# Reshaping a Three-Helix Minibinder Against a SnoaL-like Domain

Binding this site poses a mixed chemical problem. Greasy and aromatic side chains offer surfaces to bury, but lysines and arginines sit among them, and the surrounding loops expose backbone groups that can take hydrogen bonds. A binder has to cover the first without stranding charge, and still satisfy some of the rest.

The target is a bacterial SnoaL-like domain-containing protein, and the binder is an 89-residue minibinder. Every structure here is a model, and every verdict on an edit is a computed prediction, not a measurement.

Target sequence: MFTSPNPALNANKQVVYRILRELLDAGHWEKADELLSAEYLQHNPNAQSGRDAVVDYFTKVLKVKPQPLPERLNMKIIAVVAESDLVTVLYPRTVRDPKVAGGSYTTTWYDTWRIKDGKAVEHWDPALLGEVPDLR

Starting binder, the first template: SLLEEIKEFLKELKEMEEENKKEGKEGSKNDLMLKIVIKFFKDYYELLKEFLEKYKDSEDFEEKYKEFKEFIKNAYGHLFGGFGFMNFN

Here is the predicted structure of the unmutated complex.
Amino acid sequence: MFTSPNPALNANKQVVYRILRELLDAGHWEKADELLSAEYLQHNPNAQSGRDAVVDYFTKVLKVKPQPLPERLNMKIIAVVAESDLVTVLYPRTVRDPKVAGGSYTTTWYDTWRIKDGKAVEHWDPALLGEVPDLR
Amino acid sequence: SLLEEIKEFLKELKEMEEENKKEGKEGSKNDLMLKIVIKFFKDYYELLKEFLEKYKDSEDFEEKYKEFKEFIKNAYGHLFGGFGFMNFN
């Protein structure tokens, strides 16, 4: 999923694969300088822009600790699409079914990164201001 | 226990929230994300408590617990711009 016969798109998909696996899944935030630009423009309305801001948030607020690199990513991935300088990852998302006690249904989530010079410089997702999944 | 660990972490998060208030940072982007994280861990605490009440003595506890962790990850993993909470212990 994270490959392409086009070398430029393949390289961009590989940057995203490392972000997912090494930073987000395994918590190796010391590698953020290799993968994120200093400015790292964040369009999620709940999150601060900047590489240092995201590293501090995961390491100091959430207190994520480095773990062994996973053999497989921890989430199912529907698709990885690369075009121009953008890479989009589509995922299944579980949400509460308000009509069924204890029930849930599947919808979708995405992340989109812009890649420049081997680093992610910009990020989008469909988050709404203050949104928390309600599974209770 | 994991329930006690979550409860202690919630206490730490609430202390960070109070510090933001004292420093005039209430409503900042970091404060918004902190409130979202607090809500998540409150929900996680209750879901885990319900899970343990139902399954802690079952013969297939380990398999049920694996399924529970995967459910939490799939439901909440996207909340923080990715899978930052996948390292729950």
């Amino acid at each position: 999923m994270f490959t392409s016969p086009n070398p430029a798109l393949n390289a961009n998909k590989q940057v995203v694969y490392r972000i997912l696996r090494e930073l987000l899944d395994a918590g190796h935030w010391e590698k953020a300088d290799e993968l994120l630009s200093a400015e790292y423009l964040q369009h999620n309305p709940n999150a601060q822009s900047g590489r240092d801001a995201v590293v501090d948030y995961f390491t100091k607020v959430l207190k994520v600790k480095p773990q062994p690199l996973p053999e497989r990513l921890n989430m199912k991935i529907i698709a990885v699409v690369a075009e121009s300088d953008l890479v989009t990852v589509l995922y299944p998302r579980t949400v509460r079914d308000p009509k069924v006690a204890g029930g849930s249904y599947t919808t979708t989530w995405y992340d989109t990164w812009r890649i420049k010079d081997g680093k992610a410089v910009e990020h989008w997702d469909p988050a709404l201001l203050g949104e928390v999944p309600d599974l209770r | 226990s994991l329930l006690e660990e979550i409860k202690e972490f919630l206490k730490e998060l609430k202390e960070m929230e109070e510090e933001n208030k004292k420093e005039g940072k209430e409503g900042s982007k970091n404060d918004l994300m902190l409130k979202i994280v607090i809500k998540f861990f409150k929900d996680y605490y209750e879901l885990l408590k319900e899970f343990l009440e139902k399954y802690k003595d079952s013969e297939d506890f380990e398999e049920k617990y694996k399924e529970f962790k995967e459910f939490i990850k799939n439901a909440y993993g996207h909340l923080f711009g990715g899978f930052g909470f996948m390292n729950f212990n």

On the target, Y57, V61 and L62 form a greasy helical patch. Strand residues Y91, R93, R96 and W109 form a second surface, and the loop from L129 to R136 borders both. In the starting model, binder helix 1 lies near L62 and K63, helix 2 runs from N46 to R136, and helix 3 covers the strands and P133. The tail after helix 3 reaches toward L62 and M75.

## 1. E12→M/L13→A

Both edits fell in helix 1 of the binder. E12 made slight contact with target K63, and L13 made equally slight contact with target V61.

The candidate scored below the template, which was kept. M12 rested more firmly on K63, but A13 lost touch with the target, and nearby F9 gave up its contact with K63. One plausible reason is that methionine cannot offer lysine the opposite charge that glutamate can.

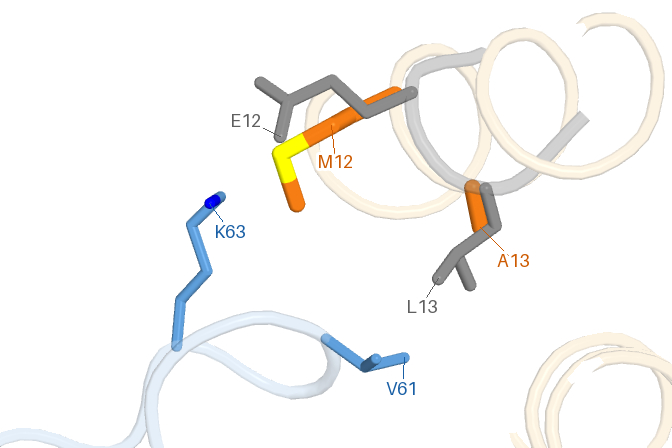
Close-up of E12→M/L13→A near target V61 and K63, with the old side chains in gray, the new ones in orange and the target's residues in blue. Here and below, any dashes link polar atoms that lie close in one sampled model; the text counts only contacts that most of the models share.

## 2. V37→R/L47→I

Both positions lie in helix 2. V37 nestled against target Y57 and L62, while L47 lay along target R136.

In silico, this candidate underperformed by a wide margin, and the template stayed. The model no longer placed the binder reliably, so no new contacts can be read. Arginine's charge probably suits the greasy surface beneath position 37 poorly, though the pair was tested together.

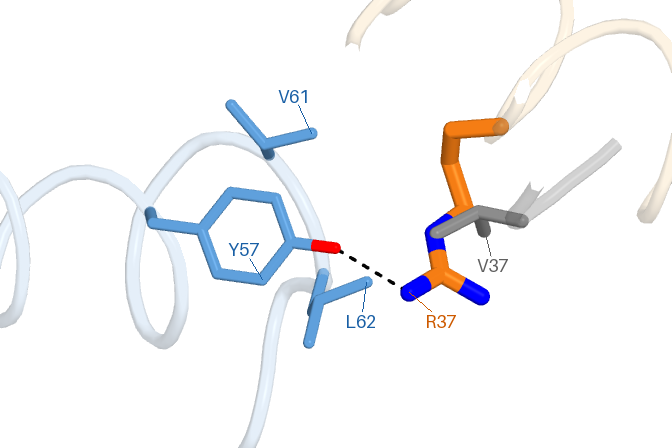
Close-up of V37→R beside target Y57, V61 and L62.

## 3. V37→A/I72→L

Position 37 was edited again, this time to a small residue. V37 still touched Y57 and L62 on the target; I72, in helix 3, had no steady target contact.

The pair was predicted to be neutral, and the template did not change. A37 kept only faint contact with Y57 and L62, L72 still had none, and I36 lost its hold on target G130. Alanine is smaller than valine but equally uncharged, which may be why the change was tolerated.

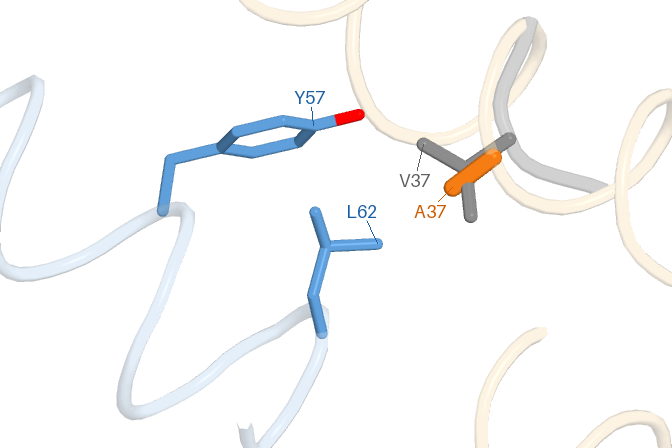
Close-up of V37→A with target Y57 and L62.

## 4. N30→L/G82→S

N30, in helix 2, brushed target Q48. G82, in the loop after helix 3, brushed target L24.

By the score, candidate and template were level, so the template remained. L30 now met target V61 and S82 sat more firmly against L24, while M33 lost its contact with A47. The gains and the loss may simply have offset one another.

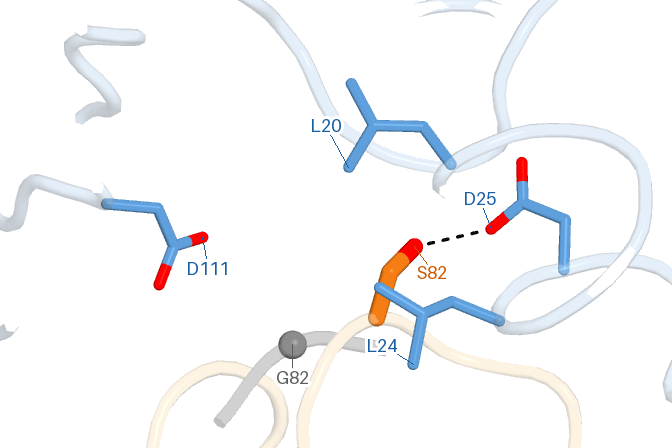
Close-up of G82→S near target L20, L24, D25 and D111.

## 5. L47→I/G77→F

L47, in helix 2, leaned on target R136. G77, in helix 3, had no side chain to offer and no steady target contact.

This candidate outperformed the template in silico and replaced it, so I47 and F77 were carried forward. I47 touched both L135 and R136, and F77 reached M75 and Y91. F40 and D43 gained contact with L135, and F71 with R96. In exchange, K29 lost its hydrogen bond to the backbone of A47, and D43 and E46 left R136. An aromatic ring where there had been none probably helped, but the two edits were not separated.

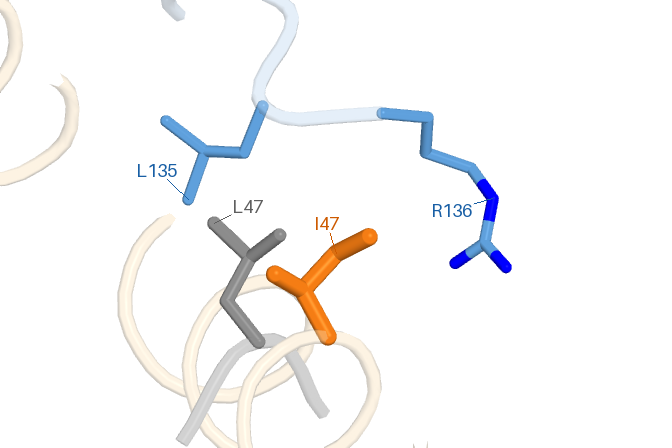
Close-up of L47→I with target L135 and R136.

## 6. D43→M/F83→M

D43, in helix 2, touched target L135. F83, in the C-terminal loop, paired backbone to backbone with target L24 and covered N74 and M75.

The result was predicted to be neutral, leaving the template in place. M43 added D134 to its contact with L135, whereas M83 gave up its earlier partners for F58. Both methionines are flexible and greasy, which may have let them find substitute contacts.

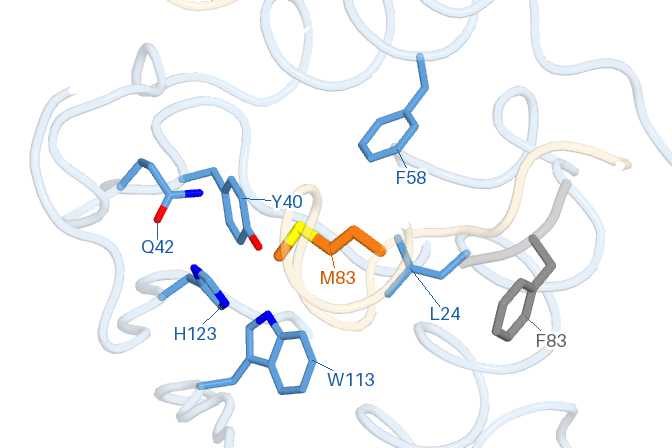
Close-up of F83→M, with the old binder laid onto the new pose, near target L24, Y40, Q42, F58, W113 and H123.

## 7. F71→K/H78→L

Both edits were in helix 3. F71 covered target T94, V95, R96 and L135. H78 touched Y91, R93 and W109, and its side chain hydrogen-bonded to the backbone of P92.

Predicted binding was about as tight as before, and the template was retained. K71 hydrogen-bonded to the backbone of L135 and R136, and L78 kept R93 and W109 but not the bond to P92. Lysine's new polar contacts may have made up for the lost aromatic surface.

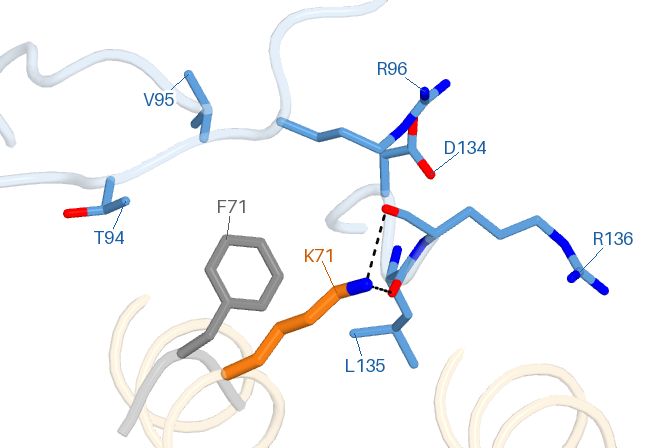
Close-up of F71→K around target T94, V95, R96, D134, L135 and R136.

## 8. M33→N/F40→R

These helix 2 residues both made greasy contacts: M33 with target N46 and Y57, F40 with target L135.

The candidate was far inferior by the score, and the template stood. The binder had no dependable placement in the model, so the contacts cannot be compared. Swapping two greasy side chains for a polar and a charged one likely cost buried surface, but which edit did more is unknown.

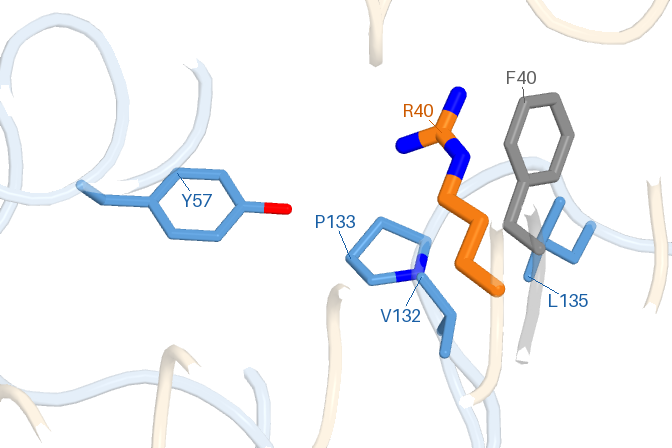
Close-up of F40→R near target Y57, V132, P133 and L135.

## 9. F9→L/F71→S

F9, in helix 1, pressed on target L62. F71, in helix 3, again covered T94, V95, R96 and L135.

The pair was predicted to be deleterious, and the template was kept. L9 made only light contact with V61 and K63, and S71 touched nothing steadily. E12 gained a salt bridge with K63 and L32 met L129, yet A75 lost P133. Serine is probably too short to replace phenylalanine's contacts.

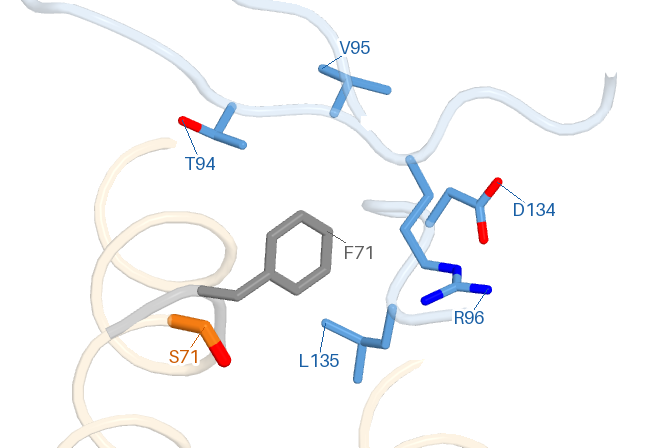
Close-up of F71→S facing target T94, V95, R96, D134 and L135.

## 10. D43→F/F83→Y

D43 touched target L135 from helix 2. In the loop, F83 paired with the backbone of L24 and covered N74 and M75.

This one scored far below the template, which was unchanged. Neither new residue lost its own contacts: F43 kept L135 and added R136, and Y83 kept everything. Instead, I47 lost L135 and R136, and F71 lost R96. The bulk of F43 may have crowded its neighbors, although these losses alone hardly explain so large a drop.

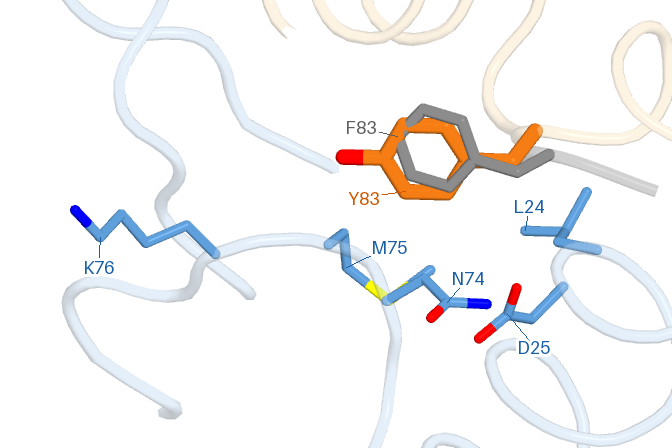
Close-up of F83→Y by target L24, D25, N74, M75 and K76.

## 11. K39→V/I47→W

Both residues belong to helix 2. K39 lay against target V132, and I47 against L135 and R136.

The candidate was predicted to bind far more weakly, so the template held. V39 kept V132, but W47 moved to R96 and the whole binder shifted. I36 lost G130 and V132, and F40 lost L135, while G82 gained a backbone pairing with L24 and F83 gained L62. Tryptophan is much larger than isoleucine and may not have fitted the space at 47.

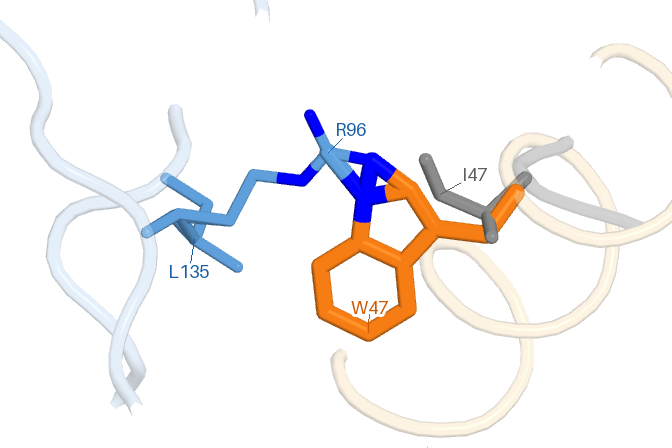
Close-up of I47→W, with the old binder laid onto the new pose, near target R96 and L135.

## 12. F40→L/H78→S

F40, in helix 2, met target L135. H78, in helix 3, touched Y91, R93 and W109 and hydrogen-bonded to the backbone of P92.

In silico, the candidate underperformed, and the template was not replaced. L40 swapped L135 for V132 and P133. S78 kept only W109, with a hydrogen bond from its own backbone. Elsewhere, K73 and Y76 gained contacts, while I72 and A75 lost theirs. Serine's small side chain probably left much of histidine's surface uncovered.

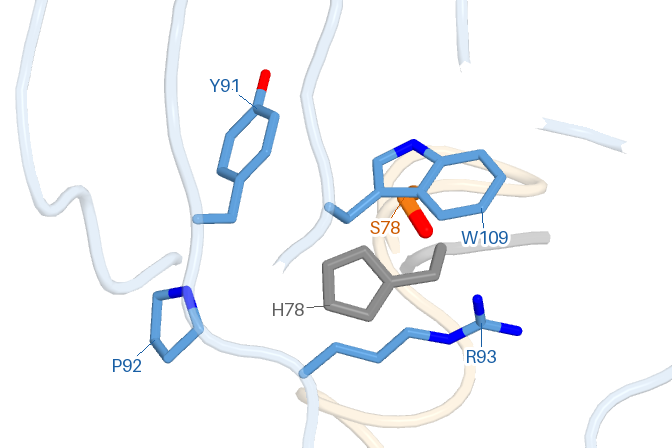
Close-up of H78→S with target Y91, P92, R93 and W109.

## 13. F71→L/N74→D

Both are helix 3 positions. F71 covered T94, V95, R96 and L135, and N74's side chain hydrogen-bonded to the backbone of P92 and T94.

The score barely distinguished the candidate from the template, which stayed. L71 kept only a light touch on L135, D74 held on to T94 but not P92, and D43 lost L135. These thinner contacts would suggest a penalty, so they do not explain the neutral result.

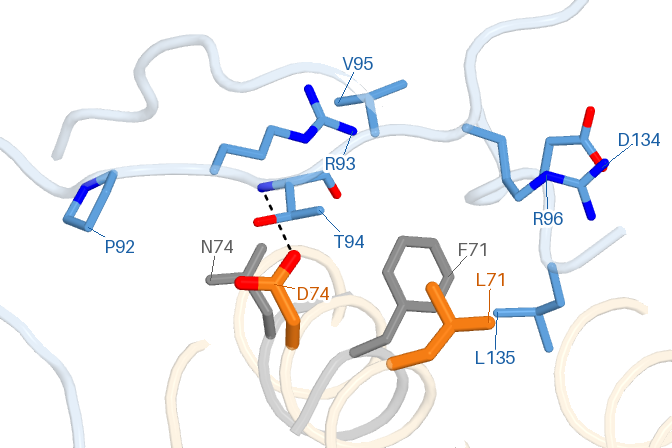
Close-up of F71→L/N74→D near target P92, R93, T94, V95, R96, D134 and L135.

## 14. A75→L/L79→F

These two helix 3 residues both sat against target P133.

The candidate was inferior by the score, and the template remained. F79 spread across R93, W109, E131 and P133, and L75 lightly touched five residues from R93 to L135. H78 gained a hydrogen bond from its backbone to W109 and F83 met D25, but F71 lost L135. More contact did not mean a better score; crowding from two larger side chains is one possible cause.

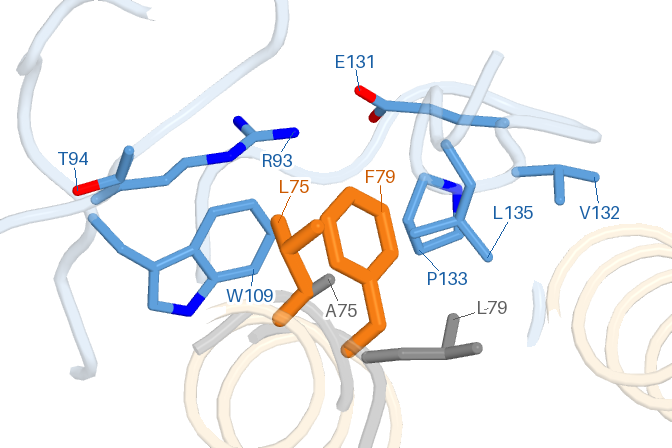
Close-up of A75→L/L79→F around target R93, T94, W109, E131, V132, P133 and L135.

## 15. A75→G/F85→V

A75 touched target P133 from helix 3. F85, in the C-terminal loop, grazed target V64.

Here the prediction was neutral, and the template carried on. G75 kept faint contact with P133 and L135, V85 settled against D25, A26, V64 and Q67, and F77 lost M75. Valine's new contacts may have balanced the small losses.

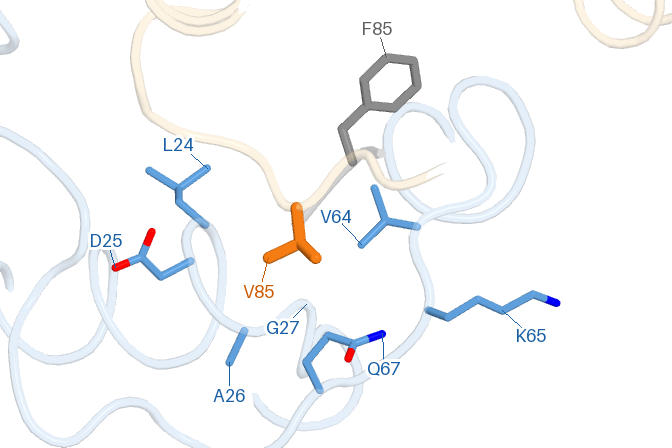
Close-up of F85→V near target L24, D25, A26, G27, V64, K65 and Q67.

## 16. M33→W/L79→Q

M33, in helix 2, covered target N46 and Y57. L79, in helix 3, touched target P133.

The candidate scored above the template and took its place, adding W33 and Q79 to I47 and F77. W33 kept N46 and Y57 and also reached V61. Q79 hydrogen-bonded to the backbone of E131 and touched V132, and N30 gained a hydrogen bond to Y57. I72 and A75 lost their contacts. Tryptophan's broad aromatic surface and glutamine's polar end both plausibly suit their surroundings, but their shares are unknown.

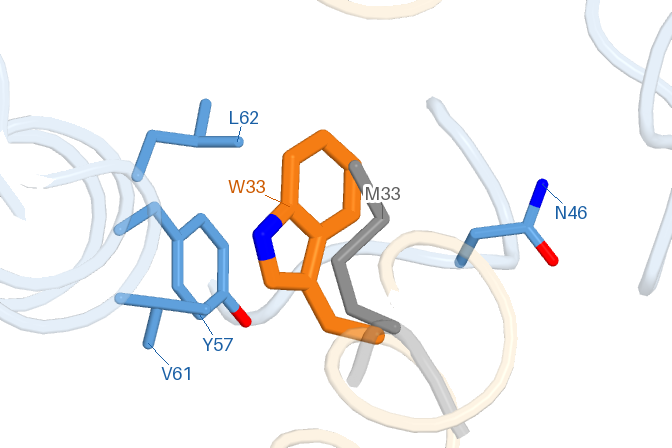
Close-up of M33→W over target N46, Y57, V61 and L62.

## 17. K29→G/Q79→M

K29, in helix 2, hydrogen-bonded through its side chain to the backbone of P45 and touched A47 and Q48. Q79, in helix 3, hydrogen-bonded to the backbone of E131 and touched V132.

The edits were predicted to be deleterious, and the template was kept. G29 retained only weak contact with N46 and Y57. M79 touched V132 and P133 without the hydrogen bond, while I72, N74 and A75 gained contacts. Losing two polar side chains that had met backbone groups is the likeliest cause.

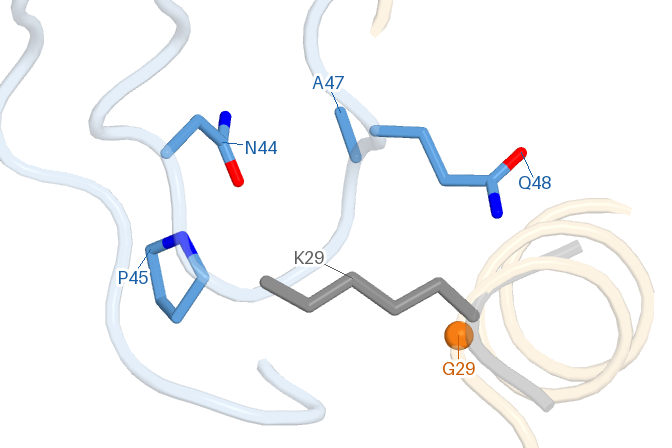
Close-up of K29→G near target N44, P45, A47 and Q48.

## The resulting design

The best candidate overall was the one from trial 16, carrying M33→W, L47→I, G77→F and L79→Q. It was predicted to be far superior to the starting binder, with a confidently modelled interface.

Final binder sequence: SLLEEIKEFLKELKEMEEENKKEGKEGSKNDLWLKIVIKFFKDYYEILKEFLEKYKDSEDFEEKYKEFKEFIKNAYFHQFGGFGFMNFN

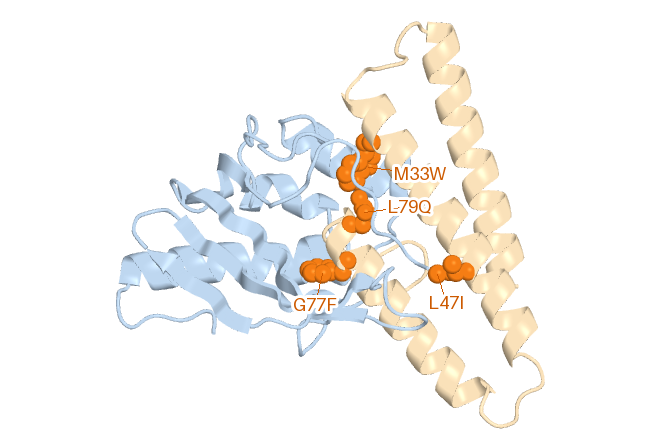
The whole final complex, with the target in pale blue, the binder in pale orange and the side chains that differ from the start as orange spheres.

## What this target wants from a binder

The predictions favor a greasy face on helix 2. Position 33 suits a broad aromatic over N46, Y57 and V61, and position 37 a small or medium uncharged residue. F40 is best kept, and isoleucine at 47 fits beside L135 and R136. Arginine at 37 or 40 and tryptophan at 47 each appeared in a candidate that fell far behind, though always with a second edit.

On helix 3, they favor an aromatic at 77 near M75 and Y91, and glutamine at 79, where it can bond to the backbone of E131. Histidine at 78 did well and leucine was tolerated, but serine came with a loss. Position 71 accepted phenylalanine, lysine or leucine, while serine again accompanied a drop.

At the edges, K29 appears worth keeping for its bond to the loop backbone, as do E12 and L13 in helix 1. What to avoid, then, is charge against the greasy helix, side chains too short to reach the strands, and added bulk where the fit is already close. Because edits were tested in pairs, each of these lessons is a lead to test singly, and none shows that the design binds.